# Substitutions in a minibinder against phosphatidylinositol-4-phosphate 5-kinase

The target is phosphatidylinositol-4-phosphate 5-kinase from Gammaproteobacteria incertae sedis.

Target sequence: MKDVEHTQKLFNDMKQVTTYRDGKKHGKETYWYPIGQKASECFYIDNKLEGELTAWTEFGLVIQQDNYKSGLLHGLSRVWNEEGQLESEIMFKHGKPSGKFTFYENGVKVKEGVADYSNDDSPYNFDNETVN

Starting minibinder: VRVFRRTVPLKDPGNEFDREQAIRRAYIRALAAVLMADIRDIDFLDEQFYYEDDDDGDPVAVVVLTVRRRRR

The predicted pose of the binder on its target:
């Protein structure tokens, strides 16, 4: 059982390098801008995102940093604008905001709070759907 | 029931990276809208992810979140 690295040139001369095991994404996946700058880097286990995902501009500024577990956002998610200013920090659990979040505009905190949208408990009793 | 729709422009709709990046950013943007409007006791009823041309013919990634207040 061996990992196989596959390289593909994308439309617009970007390059994708993905590691596979037994025909499934497993290990690192990297995208490159034509100028040689890394555009993103993420990791897979059995076709599902696992661990950190980072994305950059063509000039090397980080614009996104996320954390995944079993294909779902899990952990801190940060987004920056292309000027390098932080726009948001959101804690995720099981693909939904759960924990502290903070939003910024022009480097200034404009909202913060605590979310608990992650719900992996018992099924709910749905009364009825009403559509108007 | 509340619907939150956010879009992110695509630089190159034929580019897998641009599509994936735009959809992720649109998702975060839509979730941010939910957080700004209602922080607690929400059920997510539906999540839609797709690409389309906007009214000007420019390609965008689209995320639509449908939520309601959970009852207890």
């Amino acid at each position: 059982m061996k990992d196989v690295e596959h390289t593909q040139k994308l439309f617009n001369d970007m390059k994708q390098v993905t590691t596979y095991r037994d025909g499934k994404k497993h290990g690192k996946e990297t995208y490159w801008y034509p100028i040689g700058q890394k555009a993103s880097e993420c990791f897979y286990i059995d076709n599902k995102l696992e661990g950190e995902l980072t994305a950059w501009t063509e000039f090397g500024l980080v614009i996104q940093q996320d954390n995944y577990k079993s294909g779902l956002l899990h952990g801190l998610s940060r987004v920056w604008n292309e000027e390098g200013q932080l726009e948001s920090e959101i804690m995720f659990k099981h693909g939904k905001p759960s924990g502290k979040f903070t939003f910024y505009e022009n480097g200034v905190k404009v909202k913060e709070g605590v979310a608990d949208y992650s719900n992996d408990d018992s099924p709910y009793n749905f009364d009825n759907e009403t559509v108007n | 029931v509340r619907v939150f729709r956010r879009t992110v422009p695509l630089k190159d709709p034929g580019n897998e990276f641009d599509r994936e990046q735009a959809i992720r950013r649109a998702y975060i943007r839509a979730l941010a809208a939910v957080l700004m409007a209602d922080i607690r006791d929400i059920d997510f009823l539906d999540e839609q992810f797709y690409y389309e041309d906007d009214d000007d013919g420019d390609p965008v990634a689209v995320v639509v979140l449908t939520v309601r207040r959970r009852r207890r």

All structures and binding effects below are model predictions, and experiments might show otherwise.

## Helix 1 and strand 2

The binder substitution R29Y is predicted to improve binding. R29, in helix 1, has no stable partner, whereas tyrosine hydrogen-bonds to target E87, perhaps because its rigid ring holds the hydroxyl near the carboxylate. Binder E20 and Y27 also gain hydrogen bonds to target Y31 and K96, respectively. This mutant becomes the current lead.

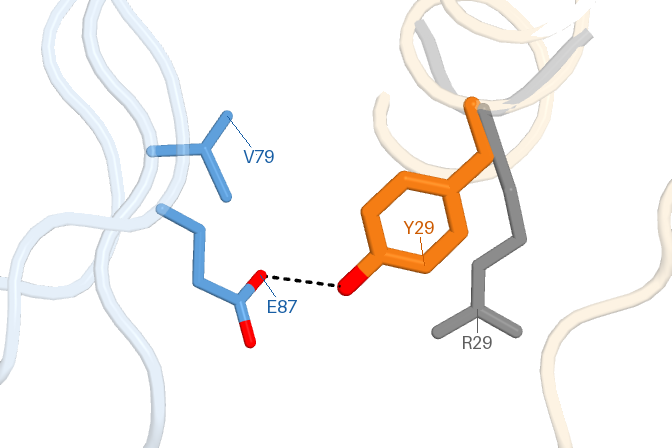
R29Y beside target V79 and E87, with the old side chain gray, the new one orange and target residues blue. Here and below, any dashes link polar atoms that lie close in one sampled model; the text counts only contacts that most of the models share.

Predicted binding is weaker for F44M/E47R, which is discarded. In strand 2, F44 rests against target K96 and Y117, and E47 forms a salt bridge with K96. Methionine only grazes target D120, while arginine pairs with D120 and contacts P123. Binder Y27 also loses its bond to K96, so the new contacts apparently cannot replace those around this lysine.

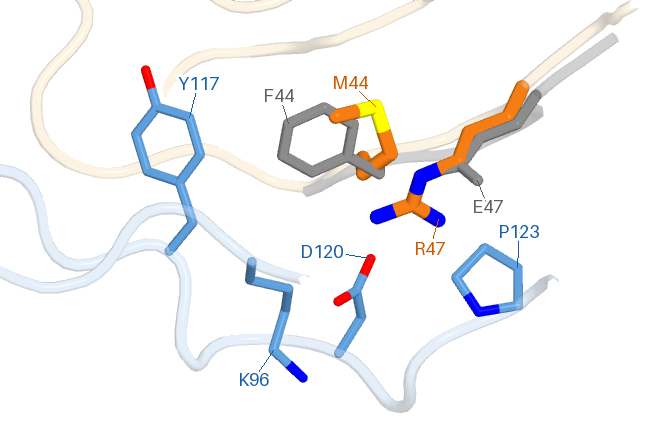
F44M/E47R with target K96, Y117, D120 and P123.

R25L is predicted to be neutral and is not retained. Arginine's hydrogen bonds to the backbone of target I63 and W80 give way to leucine packing against V79. The nonpolar contact may offset the losses, which extend to the contacts of binder I28 with target F92 and binder I39 with target Y117.

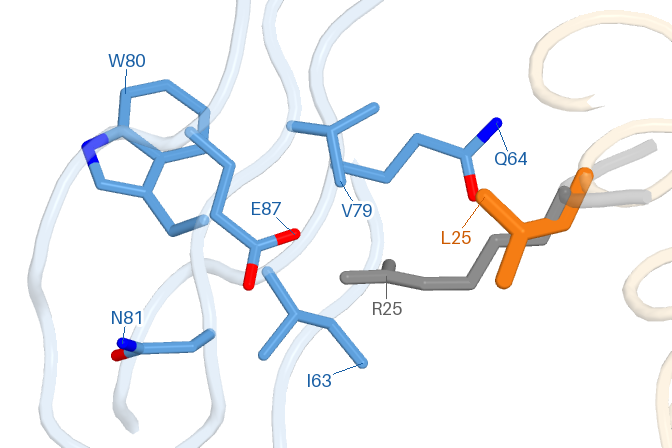
R25L with target I63, Q64, V79, W80 and E87.

I28V is computed to be unfavorable, so isoleucine stays. Shorter by one carbon, this helix 1 side chain contacts target V79 instead of F92, and binder Y27 loses its hydrogen bond to target K96. Reaching the aromatic ring seems to matter beyond simply being hydrophobic.

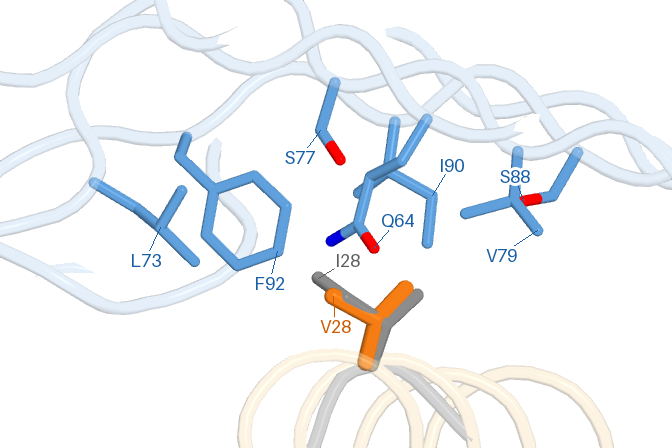
I28V among target L73, V79, I90 and F92.

E20V leaves predicted binding about the same, and the current lead stands. Glutamate hydrogen-bonds to target Y31 but lies near the like-charged E29, while valine makes no lasting contact. Losing the bond and relieving the repulsion may roughly cancel.

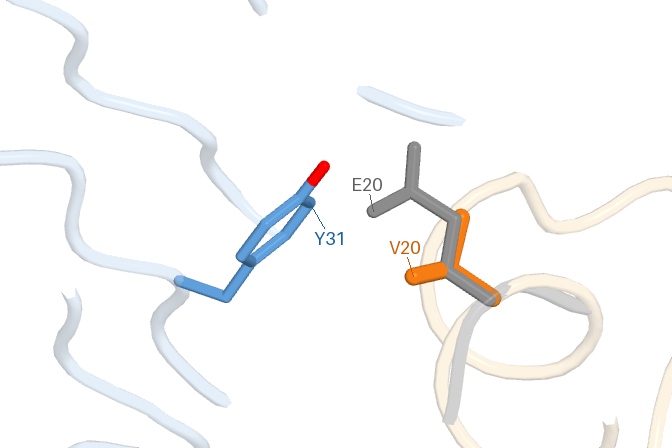
E20V beside target Y31.

L35A is predicted to weaken binding greatly and is rejected. Leucine extends from helix 1 into a hydrophobic cluster of target I90, P97, F101, F103 and Y117, of which alanine reaches only F101. The binder shifts, and its Y27 loses hydrogen bonds to target G95 and K96, suggesting that L35 anchors the helix.

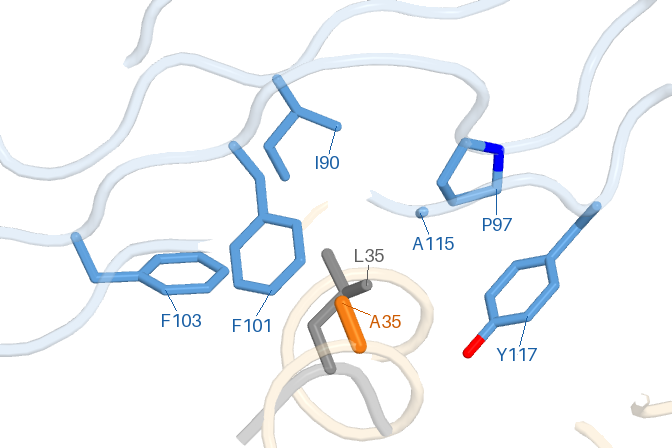
L35A among target I90, P97, F101, F103 and Y117.

E47F is predicted to impair binding and is dropped. The salt bridge to target K96 is exchanged for packing against Y124 and F126, and binder E20 loses its bond to target Y31. Even with a new salt bridge from binder R70 to target D120, aromatic packing appears a poor substitute for the original charge pair.

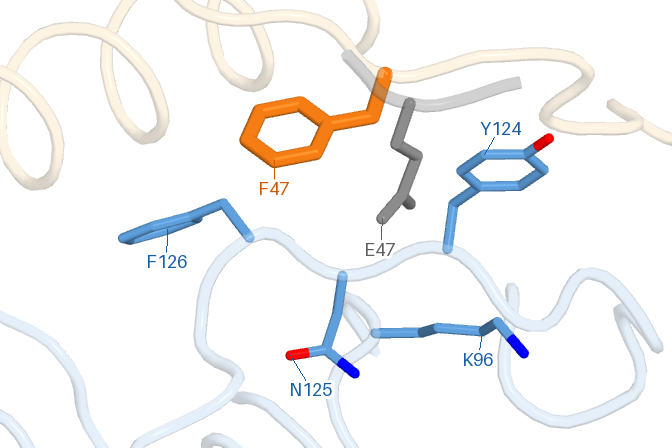
E47F with target K96, Y124, N125 and F126.

## Helix 1 and its flanking loops

Predicted binding is stronger for I39L/R40K, which becomes the current lead. In the loop after helix 1, L39 keeps the backbone hydrogen bond that isoleucine makes to target Y117, and neither arginine nor lysine at position 40 steadily engages the target. These contacts do not explain the gain, and neither substitution can be credited alone.

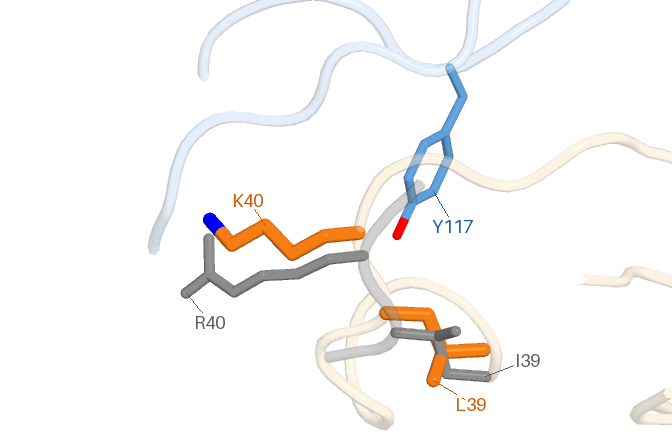
I39L/R40K near target Y117.

E16L has little effect on predicted binding and is not kept. Near the start of helix 1, glutamate hydrogen-bonds to target Y31, whereas leucine only brushes L10, Q16 and Y31. That hydrogen bond therefore seems dispensable.

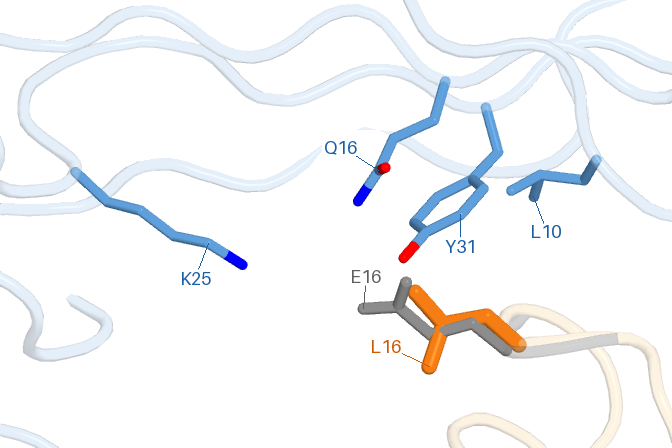
E16L with target L10, Q16, K25 and Y31.

Y29F is computed to be neutral, and tyrosine remains. In the current lead, Y29 makes only glancing contact with target V79 and E87, and phenylalanine just skims V79. The hydroxyl appears to add little in this background, as does a salt bridge from binder K11 to target E82, which is also lost.

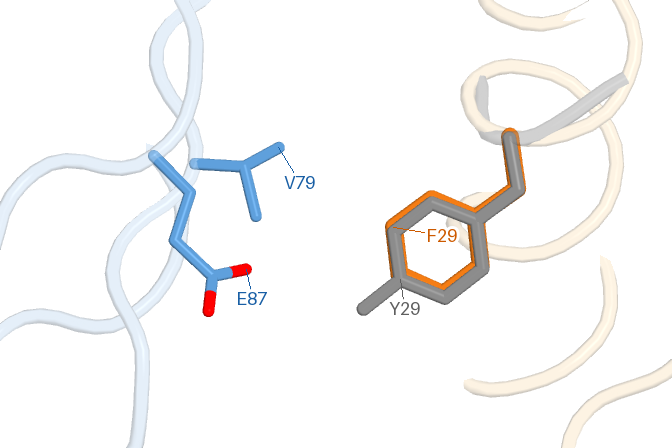
Y29F beside target V79 and E87.

With N15T, predicted binding is essentially unchanged, so the current lead is retained. This loop residue trades a hydrogen bond to target N12 for packing against L10 and F11, which threonine's methyl group may favor. That packing could balance the accompanying loss of polar links to target E82 and Y31.

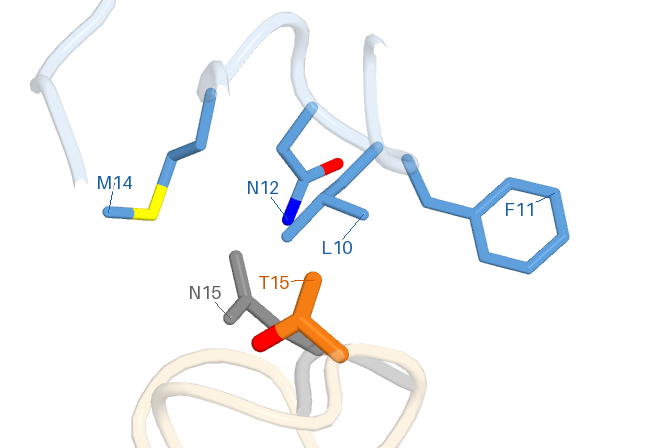
N15T with target L10, F11, N12 and M14.

F17G is predicted to be deleterious and is set aside. The phenyl ring, early in helix 1, lies against target M14, Y31, A39 and S40, while glycine scarcely reaches Y31. Polar contacts with target E82, Y31 and Q64 also disappear. The ring probably seats this end of the helix, which glycine's flexibility may further loosen.

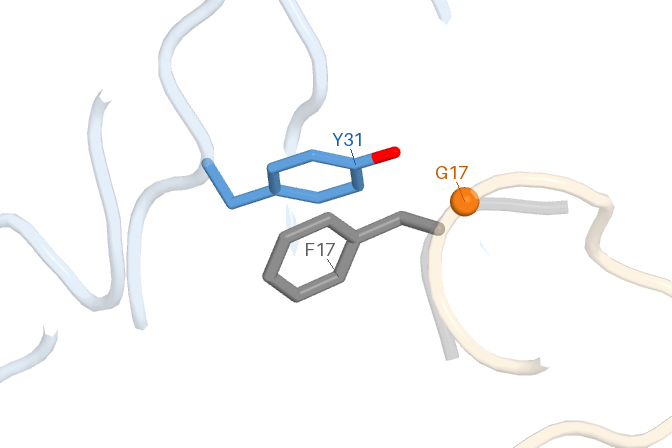
F17G near target Y31, with the old binder superimposed on the new pose.

E16Q is predicted to be neutral and is not adopted. Glutamine preserves the hydrogen bond to target Y31, suggesting that this position does not need a negative charge.

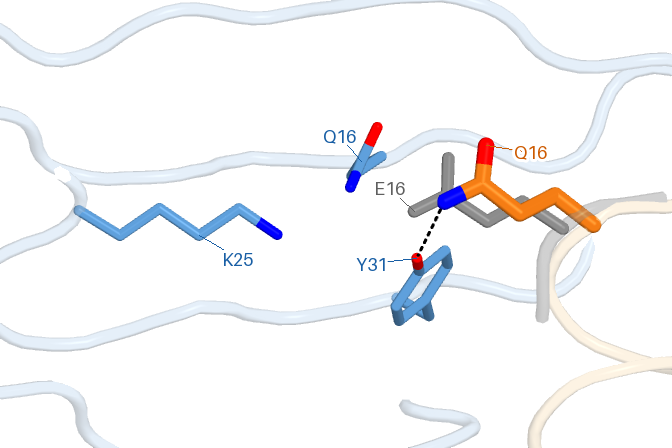
E16Q with target Q16, K25 and Y31.

## The surface around target F92 and K96

E47F, now made in the lead carrying I39L/R40K, is computed to be strongly unfavorable and is rejected. Phenylalanine again abandons target K96 for Y124 and F126, and binder E16 and E20 both lose their bonds to target Y31. Added contacts, including binder I23 against target F126, evidently fail to compensate.

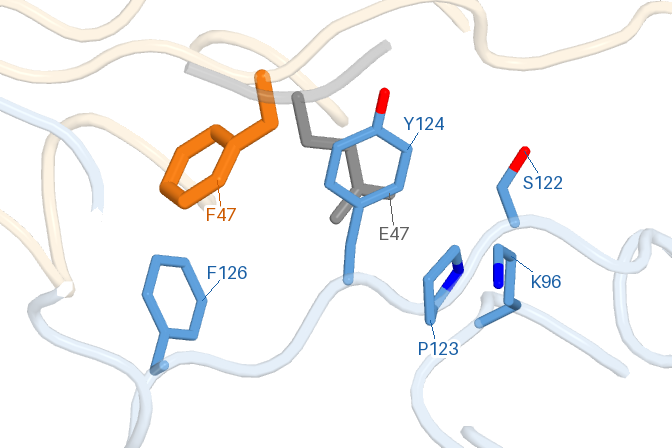
E47F with target K96, P123, Y124 and F126.

I28N is predicted to weaken binding, leaving the current lead in place. Asparagine gives up target F92, contacts V79 and hydrogen-bonds to S88. The binder repositions, and its R24 leaves target L53 for polar contacts with D66 and S77. As with valine, losing F92 is a plausible cause.

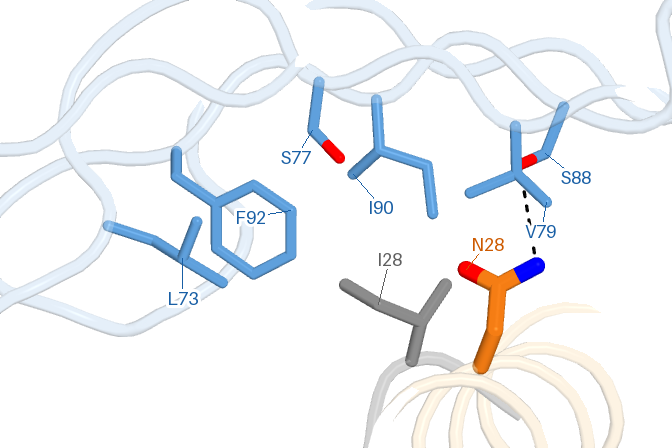
I28N among target S77, V79, S88 and F92.

Predicted binding is much weaker for F44Y/E47S, which is not carried forward. Tyrosine retains only a marginal contact with target Y117, and serine, short and uncharged, loses the K96 salt bridge. Hydrogen bonds from binder Y27 to K96 and binder L39 to Y117 also vanish. The result fits a preference for glutamate at position 47, although the two substitutions' effects cannot be separated.

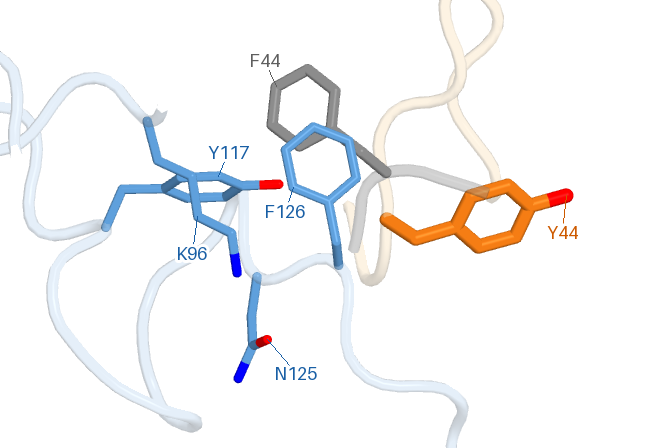
F44Y with target K96, Y117, N125 and F126.

L31Q is predicted to strengthen binding, and this mutant becomes the current lead. Like leucine, glutamine lies against target F92 and P97, presumably through its methylene groups. No new hydrogen bond appears, and binder Y27 loses its bond to target K96, so the contacts leave the improvement unexplained.

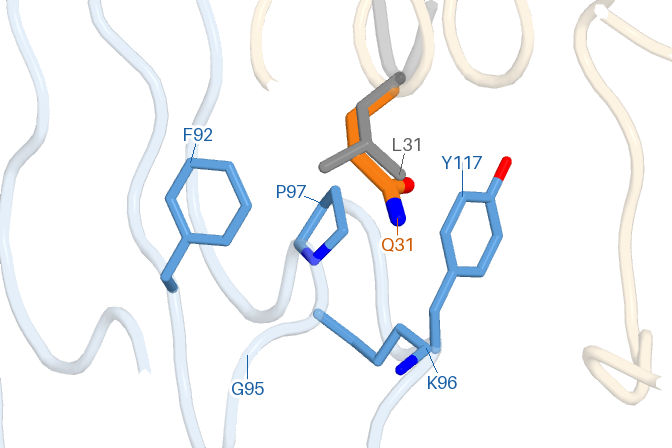
L31Q with target F92, G95, K96, P97 and Y117.

## Contacts with target F103 and E82

A32I/Y51L makes no appreciable difference to predicted binding and is not retained. Isoleucine contacts target F103 just as alanine does, and strand 2 position 51 has no persistent contact in either form. Binder N15 gains packing against target L10. The extra bulk at position 32 seems tolerated, without evident benefit in this pairing.

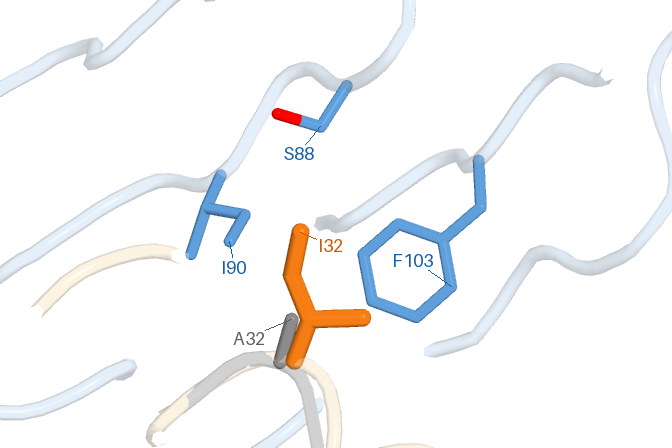
A32I with target S88, I90 and F103.

K11N is computed to be neutral, so lysine is kept. Asparagine loses the salt bridge to target E82 and finds no replacement. A charge pair on a loop may contribute little because of flexibility and competition from water.

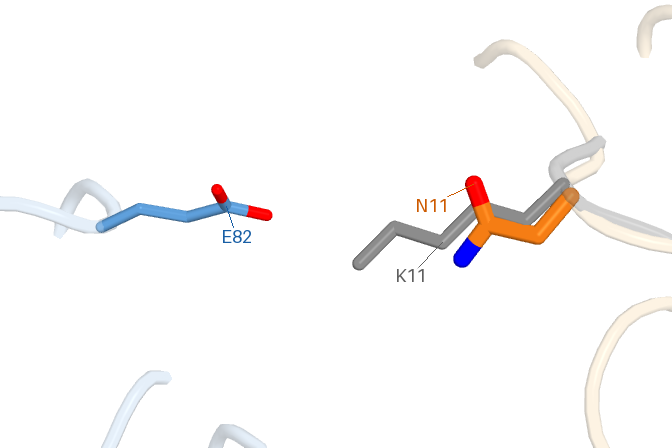
K11N beside target E82.

## The resulting interface

The best design carries R29Y/L31Q/I39L/R40K, and its predicted binding is much stronger than that of the starting minibinder. Its interface is modelled with confidence.

Final sequence: VRVFRRTVPLKDPGNEFDREQAIRRAYIYAQAAVLMADLKDIDFLDEQFYYEDDDDGDPVAVVVLTVRRRRR

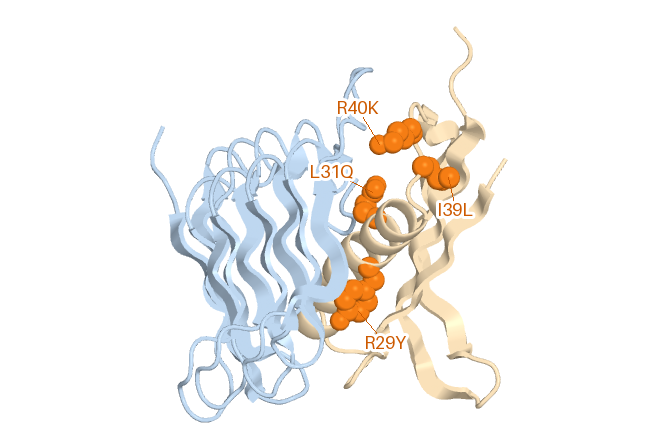
The whole final complex, with the target pale blue, the binder pale orange and side chains that differ from the start as orange spheres.

The predictions favor a binder whose helix 1 fills the target's nonpolar patches: a large ring at position 17 against M14 and Y31, isoleucine at 28 reaching F92, and leucine at 35 in the cluster of I90, P97, F101, F103 and Y117. On strand 2, they favor an acidic residue at 47 paired with target K96. Binder F44 packs beside that lysine and target Y117, although its contribution is never isolated.

Glutamine is preferred to leucine at binder position 31, tyrosine to arginine at 29 (phenylalanine does about as well), and the L39/K40 pair to I39/R40. Positions 11, 15, 16, 20 and 25 each tolerate the loss of a polar contact. The changes to avoid, by these predictions, are shrinking the hydrophobic side chains at 17, 28 or 35, placing asparagine at 28, and giving up the salt bridge to target K96, even for new aromatic or charged contacts nearby.